Scientist: What surface of the target does this antibody cover? The target is a DUF1844 domain-containing protein from Actinomycetota. Each antibody chain is numbered straight through from its first residue, with HC the heavy chain and LC the light chain.
Target sequence: MSGTSSDEARDIAEVPAVEVINTVAVHLLSAAAVKCGLADDPESQLDLDEARKLINALAGLVTASAPELGDHHARALRDGLRTVQLAFREASHFPDEPGKGPGEKWTGPVN
Starting antibody, HC then LC: VH: EVQLVESGGGLVQPGKSLKLSCEASGFKFIIYIDHWVRQAPGRGLESVAYILNKRSLKKYADAVKGRFTVSRDNAKNLLFLQMNILKSEDTAMYYCARKFFGIIYWGQGTMVTVSS VL: DIQMTQSPSSLPASLGDRVTINCQASQDVDEYLNWYQQKPGKAPKLLIYYADELADGVPSRFSGSGSGRDSSFTISSLESEDIGSYYCQQTWGFLLTFGPGTKLEIK

Folding the sequences together gives this model.
């Protein structure tokens, strides 16, 4: 119990897997949102090639880990994922066919 | 805490214009979608327009396309609805709303009456 | 646009009744569906989000269920303060759409 009041989970060996997964998923979601132009400087930050990579990674992670995350966390992450998928589609000059957009091989078509 | 306050409603003649404002505060995350939703007296809720945070990506209901414009002033945290060529059918309570994941926060509304 | 329908449109009921309102979407909206209560002259009040999660401060007599295209909302035992209009609403897409509403009245 030494010094535990100041101990944020800095040692990865002591961090529960669900917390690691959720932290990574939130980072992927935030980065994807920036690349979809949803942050404070959309004109300089929009990059759909990068957004596609991040959304694909996020969709795979959320889909694979949903059973371990629990319903509340998984629902929020899926909701966020869908938001960036739709933002990606709205920003695209040449929208992907249904089922072919980023993450959609895991989530199915977004509408 | 998220708080939304609408203003700018009032009585206006058909064919005239009106601009609604919504001030948002207390928001801590970067992913949200802002909306205008209206309700005619004795009727149900009808979406008017939406805009993504910090972008000019926006869509309109068919009934208002070409007449209404949604916009945002990011520096002042304000959402606007410019309503041109108003019709009696546009008479409604206008709400701003912000979607934050599954939850939607609502303002209290501002009344717009279009009447001769 | 995702069109929402709702039944019944008007629901007379007695205190203590179990009340169920149904909602249908024109396409699969998964669990991204909310239920609201609205009193005259007031903004909608969120009751249920993600189809079945109770919003803060909402009594446990309210519940929701369903996914995909079909969902339902239930009041297990009607109380007098539950009178008002009820709307389902999808959050699957960016453009929010609402059911036409159900007016709940005491017989």

Colleague: A mostly helical face, part greasy and part charged. The greasy part includes target Leu29, Ala33, Leu38, Leu86 and Ala87. The charged part includes target Arg75, Asp79, Arg82 and Glu90. In the starting design, HC Ile31, Leu52 and Phe101 lie on greasy ground, while LC Glu31, Tyr50, Asp52 and Glu53 gather around target Arg75. The structures and the changes in binding are all modelled by computer; none was measured in a lab.

Scientist: The first candidate pairs HC asparagine 53 to threonine, in the second heavy loop, with LC asparagine... sorry, LC aspartate 52 to asparagine, in the second light loop. Asn53 only grazes target Gly37 and Leu38, and Asp52 forms a salt bridge with target Arg75. What happens?

Colleague: The pair is predicted to be neutral, so the working design stays as it was. Thr53 now packs on target Gly37 and Leu38, and Asn52 keeps a hydrogen bond to Arg75. Probably that polar contact makes up for much of the lost charge pairing.

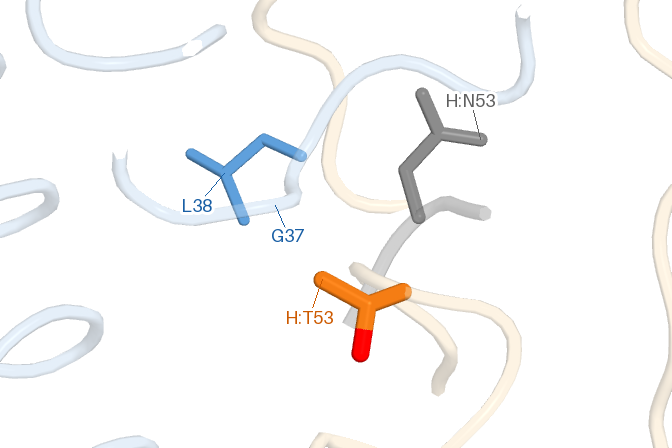
HC asparagine 53 to threonine beside target Gly37 and Leu38, with the old side chain gray, the new one orange and the target's residues blue. Each close-up shows one of several predicted models, with close polar atoms joined by dashes; the description keeps to bonds found in a majority of the models.

Scientist: Next, two LC swaps in the same loop: tyrosine 50 to leucine and aspartate 52 to serine. Tyr50 packs on target Arg75 and Asp79 and hydrogen-bonds to Asp79; Asp52 has its salt bridge with Arg75.

Colleague: Together they are predicted to weaken binding severely, and neither is kept. The model no longer settles on a placement, so there are no new contacts to read. A likely reason is that leucine and serine carry no charge or aromatic ring to offer this charged patch.

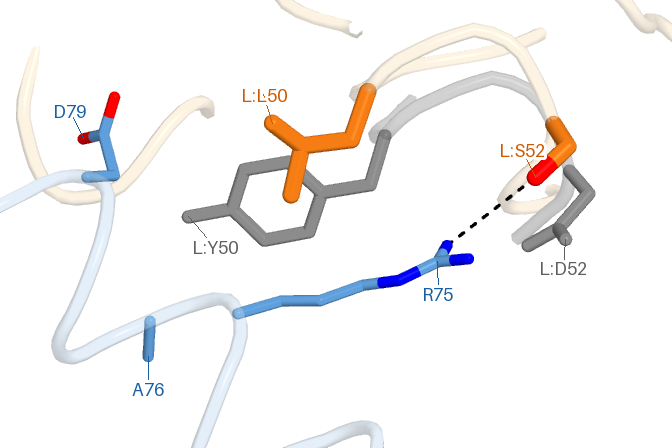
LC tyrosine 50 to leucine and aspartate 52 to serine, near target Arg75, Ala76 and Asp79.

Scientist: What about HC isoleucine 104 to phenylalanine, in the third heavy loop, with LC tryptophan 92 to phenylalanine, in the third light loop? Ile104 has no steady contact. Trp92 packs on target Arg82 and Asn111, and its backbone hydrogen-bonds to Arg82.

Colleague: No real change in affinity is expected, and the working design stands. Phe104 still touches nothing steadily. Phe92 loses the packing but keeps the backbone bond, which plausibly survives because it doesn't depend on the side chain.

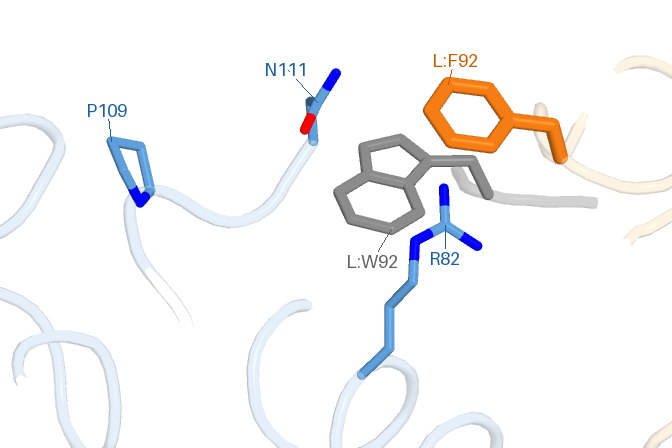
LC tryptophan 92 to phenylalanine, near target Arg82, Pro109 and Asn111.

Scientist: Now two HC swaps: lysine 54 to leucine, in the second loop, and phenylalanine 101 to serine, in the third. Lys54 packs on target Pro42; Phe101 packs on Leu29, Ala76, Asp79 and Gly80.

Colleague: This candidate is expected to reduce affinity drastically, and it is dropped. No reliable placement remains. Serine is small and polar, so losing the ring of Phe101 is a reasonable suspect, though the pair can't prove it.

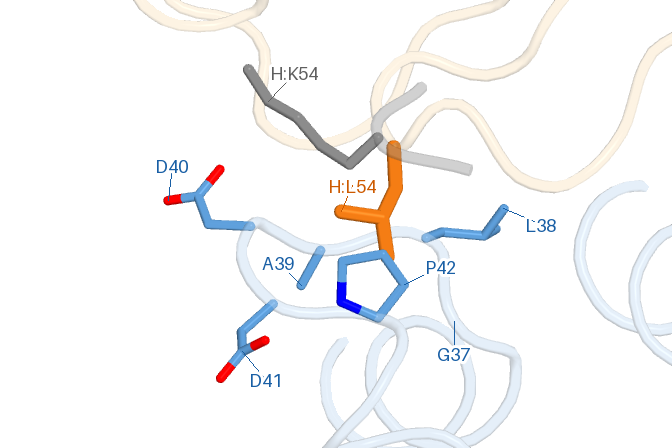
HC lysine 54 to leucine, with the variant laid onto the earlier design's pose, near target Gly37 to Pro42.

Scientist: Then HC lysine 99 to glutamine, in the third loop, again with LC tryptophan 92 to phenylalanine. Lys99 forms a salt bridge with target Asp79, and Trp92 has the contacts described before.

Colleague: Predicted neutral, so nothing is carried forward. Gln99 makes no steady contact, while Phe92 keeps its backbone bond to Arg82 and packs on Asn111. The Lys99 salt bridge appears to add little here, perhaps because other contacts hold this region.

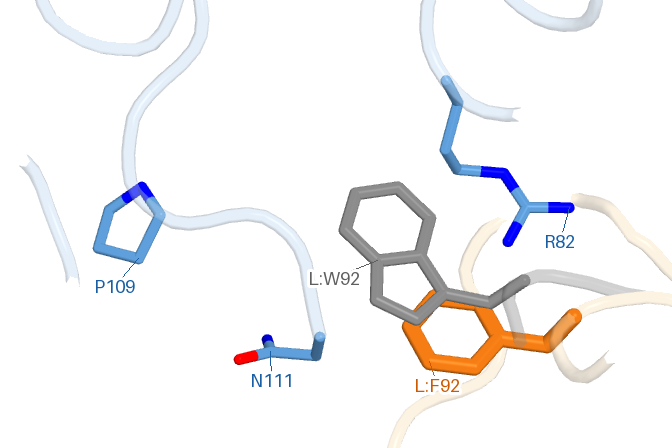
LC tryptophan 92 to phenylalanine, in the candidate with HC glutamine 99, near target Arg82, Pro109 and Asn111.

Scientist: HC leucine 52 to glutamine, in the second loop, comes with LC tyrosine 50 to asparagine. Leu52 packs on target Leu38 and Ala87, and Tyr50 holds Arg75 and Asp79.

Colleague: Binding is predicted to be strongly diminished, and the working design is unchanged. The model finds no dependable placement. Glutamine puts a polar group against a greasy patch and asparagine gives up an aromatic ring; either could be at fault.

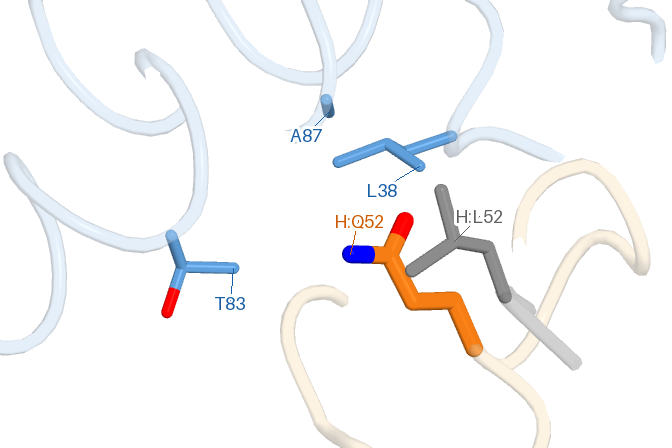
HC leucine 52 to glutamine, near target Leu38, Thr83 and Ala87.

Scientist: Next, HC tyrosine 50 to histidine, in the second loop, with LC tryptophan 92 to aspartate. Tyr50 only brushes target Glu90; Trp92 packs on Arg82 and Asn111 besides its backbone bond.

Colleague: That pair is predicted to be deleterious, plainly but not drastically, and is rejected. His50 has no steady contact. Asp92 keeps the backbone bond and gains a salt bridge with Arg82, yet LC Phe94 loses its packing on target Thr83. The contacts don't fully explain the drop.

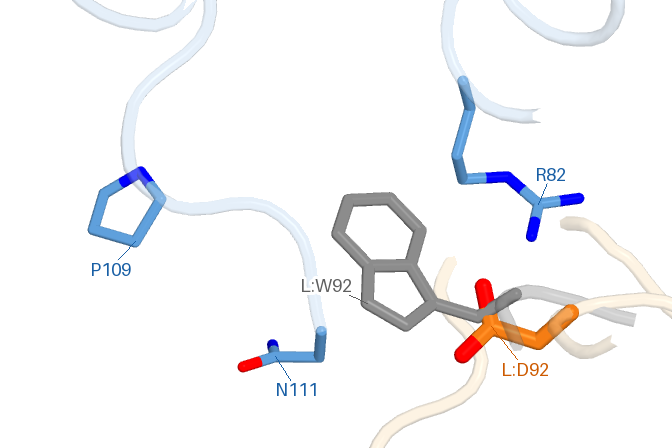
LC tryptophan 92 to aspartate, near target Arg82, Pro109 and Asn111.

Scientist: Two LC swaps now: tyrosine 50 to proline and phenylalanine 94 to asparagine, in the third loop. Tyr50 holds target Arg75 and Asp79; Phe94 packs on Thr83, Leu86, Ala87 and Glu90.

Colleague: The model expects reduced affinity, again a plain loss, so the swaps are discarded. The whole antibody shifts. Pro50 packs only on Arg75, and Asn94 packs on Leu86 and hydrogen-bonds to the backbone of Asn111. HC Arg55 gains a salt bridge with Glu90, but LC Glu31 loses its own with Arg75. Swapping two aromatic rings for smaller groups probably costs packing.

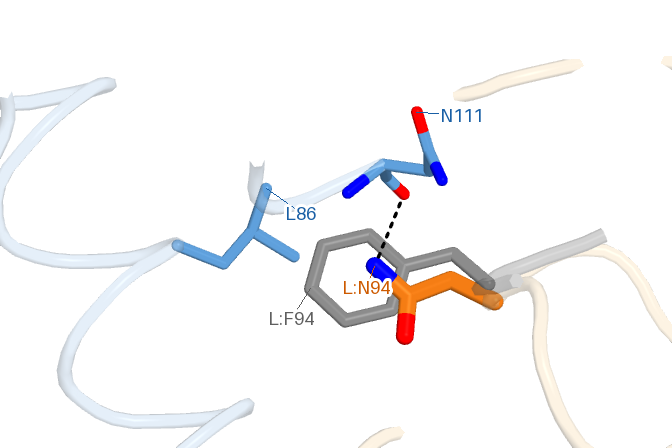
LC phenylalanine 94 to asparagine, with the old binder laid onto the new pose, near target Leu86 and Asn111.

Scientist: How about HC lysine 54 to glycine with HC arginine 55 to methionine, neighbours in the second loop? Lys54 packs on target Pro42, and Arg55 only skims Pro42 and Leu46.

Colleague: The outcome is about level, and the working design stays put. Gly54 merely grazes Gly37 and Pro42, while Met55 packs on Gly37 and Ala91. Greasy methionine may offset what the lysine gave.

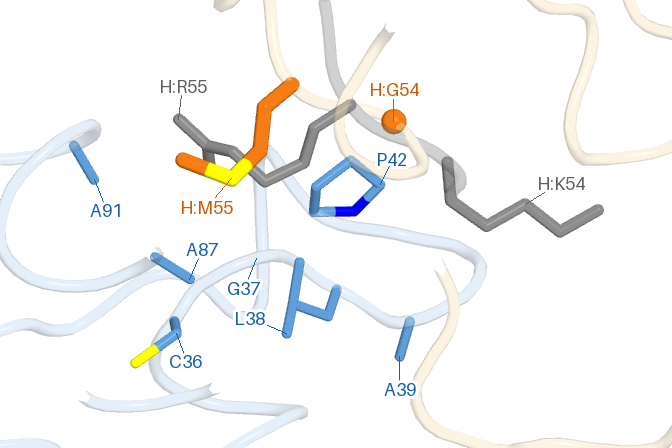
HC lysine 54 to glycine and arginine 55 to methionine, near target Gly37, Leu38, Pro42 and Ala91.

Scientist: HC leucine 57 to methionine, at the end of the second loop, is paired with LC tryptophan 92 to phenylalanine. Leu57 packs on target Glu90; Trp92 is as before.

Colleague: This one is predicted to boost binding, and both swaps enter the working design. Met57 packs on Ala87 as well as Glu90. Phe92 keeps its backbone bond and its packing on Arg82 and Asn111. Methionine's long, greasy side chain suits that added contact, though the gain belongs to the pair.

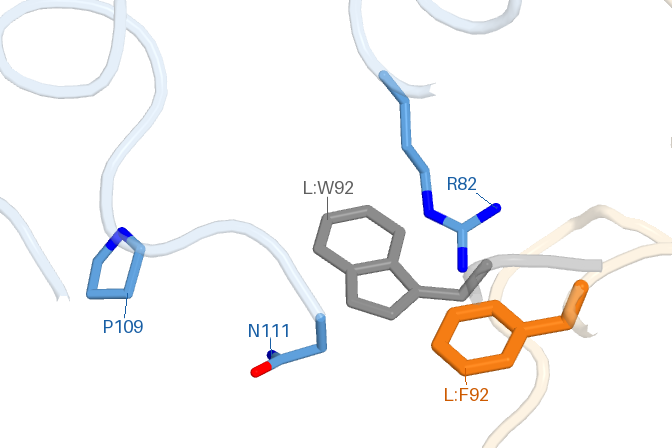
LC tryptophan 92 to phenylalanine, in the candidate with HC methionine 57, near target Arg82, Pro109 and Asn111.

Scientist: From there, HC isoleucine 31 to tyrosine, in the first loop, and HC leucine 52 to phenylalanine. Ile31 packs on target Leu29, Ala33 and Thr83; Leu52 now packs on Leu38.

Colleague: Binding is predicted to weaken greatly, and both are refused. Yet Tyr31 packs on Leu29, Ala33 and Leu38, and Phe52 on Leu38 and Ala87. What disappears is HC Phe29's packing on Val26, Leu29 and Ser30. Two bulkier side chains may crowd the site.

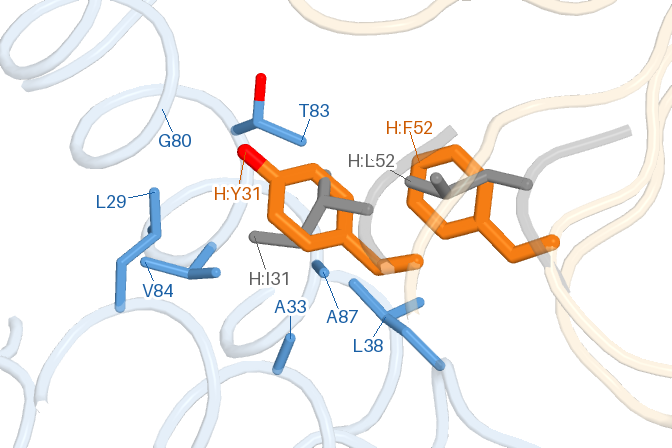
HC isoleucine 31 to tyrosine and leucine 52 to phenylalanine, near target Leu29, Ala33, Leu38, Thr83 and Ala87.

Scientist: HC arginine 55 to tyrosine goes with LC glycine 93 to asparagine, in the third light loop. Arg55 just grazes target Pro42, and Gly93 has no steady contact.

Colleague: Affinity is expected to be enhanced, so both are carried forward. Tyr55 packs on Pro42 and Glu43 and hydrogen-bonds to Glu43; Asn93 only skims Arg82 and Asn111. HC Tyr50 also gains packing and a hydrogen bond at Glu90. Tyrosine can pack and bond at once, which makes it the likelier helper, but the swaps aren't separated.

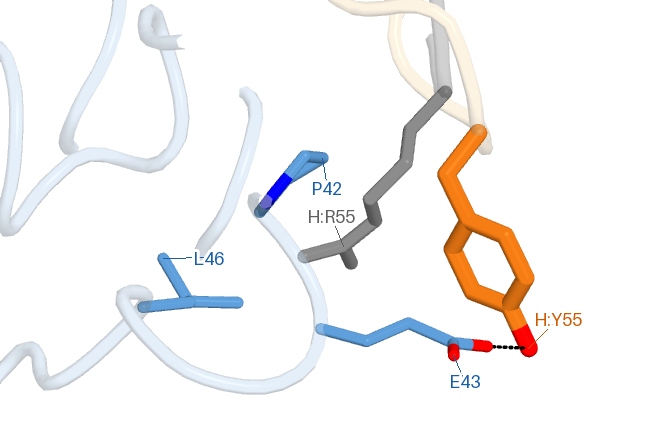
HC arginine 55 to tyrosine, near target Pro42, Glu43 and Leu46.

Scientist: Next, HC isoleucine 31 to lysine and LC tyrosine 50 to arginine. Ile31 now packs on target Ala33. Tyr50 packs on Arg75, Ala76 and Asp79, hydrogen-bonds to Asp79, and has a backbone bond to Arg75.

Colleague: A severe loss is predicted, and the working design holds. No trustworthy placement emerges. Lysine brings charge to a greasy spot, and arginine sits close to the target's own Arg75, so repulsion is possible.

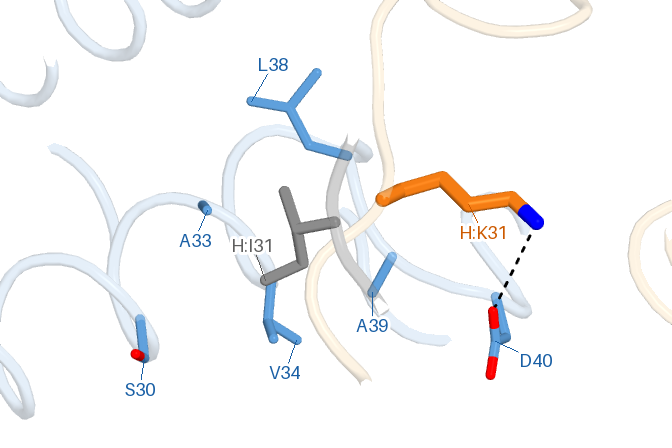
HC isoleucine 31 to lysine, near target Ser30, Ala33, Val34 and Leu38.

Scientist: HC lysine 28 to threonine, in the first heavy loop, comes with LC glutamate 31 to phenylalanine, in the first light loop. Lys28 touches nothing steadily; Glu31 packs on target Arg75 and forms a salt bridge with it.

Colleague: Despite the lost salt bridge, the pair is predicted to strengthen binding, and both swaps are adopted. Phe31 packs on Arg75 and Arg78, while Thr28 still has no steady contact. An aromatic ring can pack well against arginine side chains, so Phe31 is the likelier source, without proof.

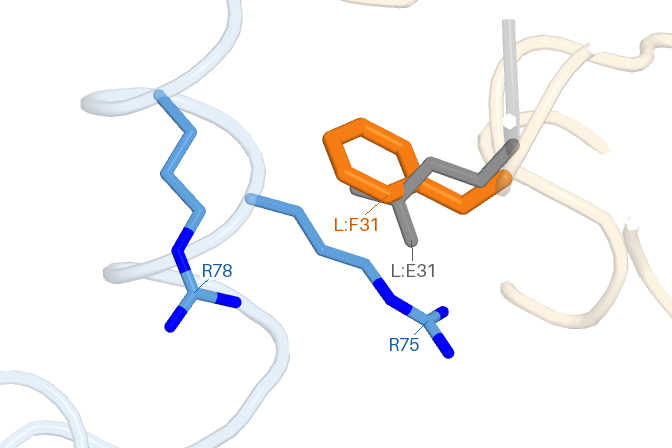
LC glutamate 31 to phenylalanine, near target Arg75 and Arg78.

Scientist: Does the same idea work at LC glutamate 53 to phenylalanine, in the second light loop, alongside HC isoleucine 104 to tyrosine? Glu53 bonds to target His72, packs on it, and forms a salt bridge with Arg75. Ile104 is still idle.

Colleague: Here the prediction is neutral, and neither is kept. Phe53 packs on Asp71, His72 and Arg75, and Tyr104 stays idle. The aromatic packing probably just replaces the polar contacts it removes.

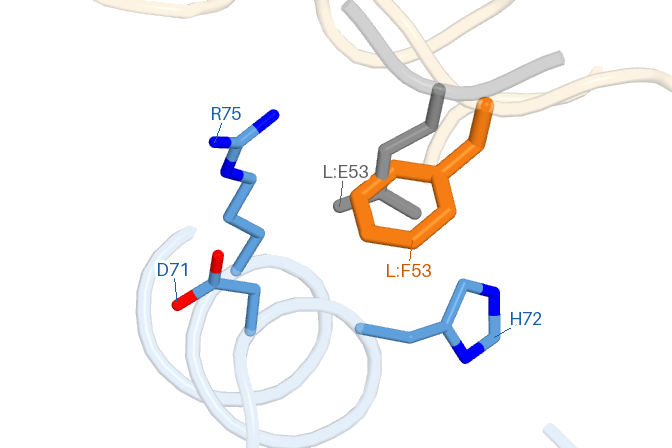
LC glutamate 53 to phenylalanine, near target Asp71, His72 and Arg75.

Scientist: And HC phenylalanine 29 to histidine, in the first loop, with HC glycine 102 to lysine, in the third? Phe29 packs on target Val26 and Ser30; Gly102 skims Asp79.

Colleague: Little difference is expected, so the working design remains. His29 has no steady contact, and Lys102 only grazes His72 and Asp79. HC Lys99 loses its salt bridge, but HC Tyr50 packs on Glu90 and HC Leu52 on Ala87. Those gains may balance the losses.

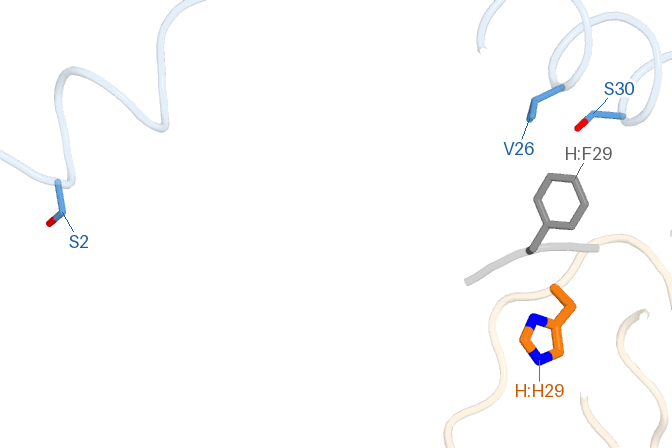
HC phenylalanine 29 to histidine, near target Ser2, Val26 and Ser30.

Scientist: Two more LC swaps: tyrosine 50 to aspartate and phenylalanine 94 to valine. Tyr50 keeps its contacts with target Arg75, Ala76 and Asp79, and Phe94 packs on Thr83 and Leu86.

Colleague: Predicted to be highly deleterious, and turned down. The placement is lost. Aspartate might attract Arg75 but would face the like charge of Asp79, and valine is smaller than phenylalanine.

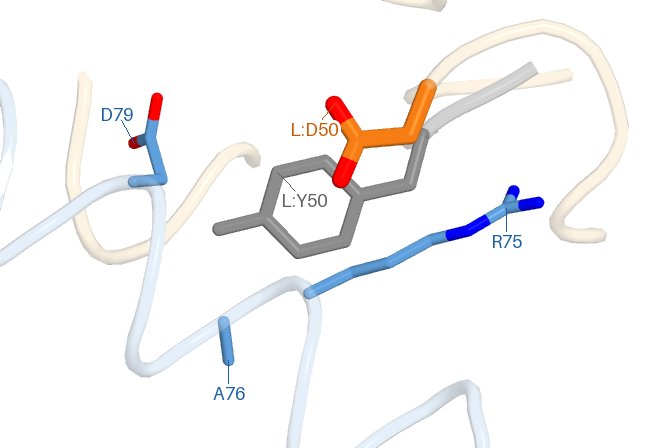
LC tyrosine 50 to aspartate, near target Arg75, Ala76 and Asp79.

Scientist: Last, HC leucine 52 to aspartate with HC phenylalanine 101 to serine. Leu52 packs on target Leu38; Phe101 packs on Leu29, Ala76 and Gly80.

Colleague: Binding is predicted to diminish sharply, and neither swap is retained. The antibody shifts, Asp52 finds no steady contact, and Ser101 barely reaches Ala76 and Asp79. HC Tyr55 also loses Pro42 and Glu43. Polar groups probably can't replace the greasy packing.

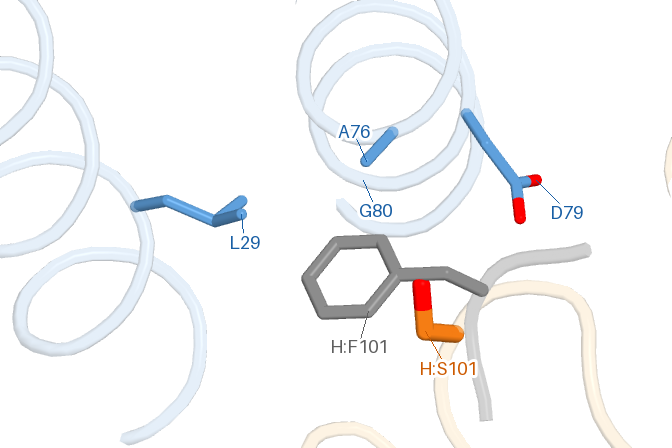
HC phenylalanine 101 to serine, near target Leu29, Ala76, Asp79 and Gly80.

Scientist: Which design comes out on top?

Colleague: The one holding HC Thr28, Tyr55 and Met57 with LC Phe31, Phe92 and Asn93. Its predicted binding is far better than the starting antibody's.
Final antibody, HC then LC: VH: EVQLVESGGGLVQPGKSLKLSCEASGFTFIIYIDHWVRQAPGRGLESVAYILNKYSMKKYADAVKGRFTVSRDNAKNLLFLQMNILKSEDTAMYYCARKFFGIIYWGQGTMVTVSS VL: DIQMTQSPSSLPASLGDRVTINCQASQDVDFYLNWYQQKPGKAPKLLIYYADELADGVPSRFSGSGSGRDSSFTISSLESEDIGSYYCQQTFNFLLTFGPGTKLEIK

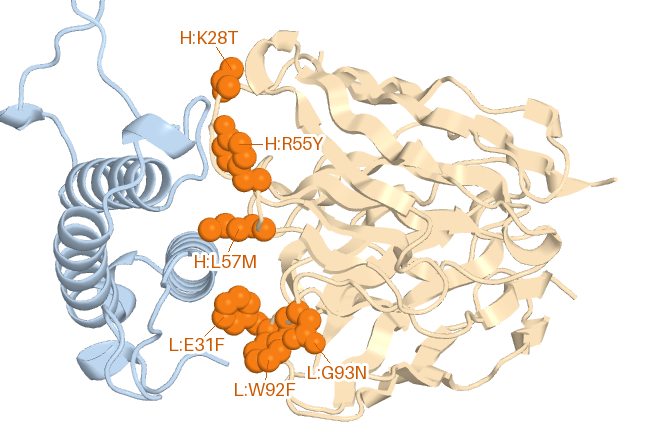
The whole final complex, with the target pale blue, the binder pale orange and the side chains that differ from the start as orange spheres.

Scientist: So what does this target want from a binder?

Colleague: The predictions favor greasy side chains of the right size at HC 31, 52 and 101, over target Leu29, Ala33, Leu38 and Ala76. Isoleucine, leucine and phenylalanine serve there, and every replacement tried sits in a candidate with a large predicted loss. LC Tyr50 should stay, since it both packs and bonds around Arg75 and Asp79, and all five replacements came with losses. LC Phe94 also looks worth keeping. Each of those swaps had a partner, so the blame is shared.

At the edges, the predictions favor tyrosine at HC 55 by Pro42 and Glu43, methionine at HC 57 by Ala87 and Glu90, and phenylalanine at LC 31 against Arg75 and Arg78, again with credit shared. LC 92 accepts phenylalanine, helped by a backbone bond to Arg82. There is more freedom at HC 99 and LC 53, where losing a salt bridge looks tolerable. The main things to avoid are polar or charged groups on the greasy patch, and giving up the tyrosine at LC 50.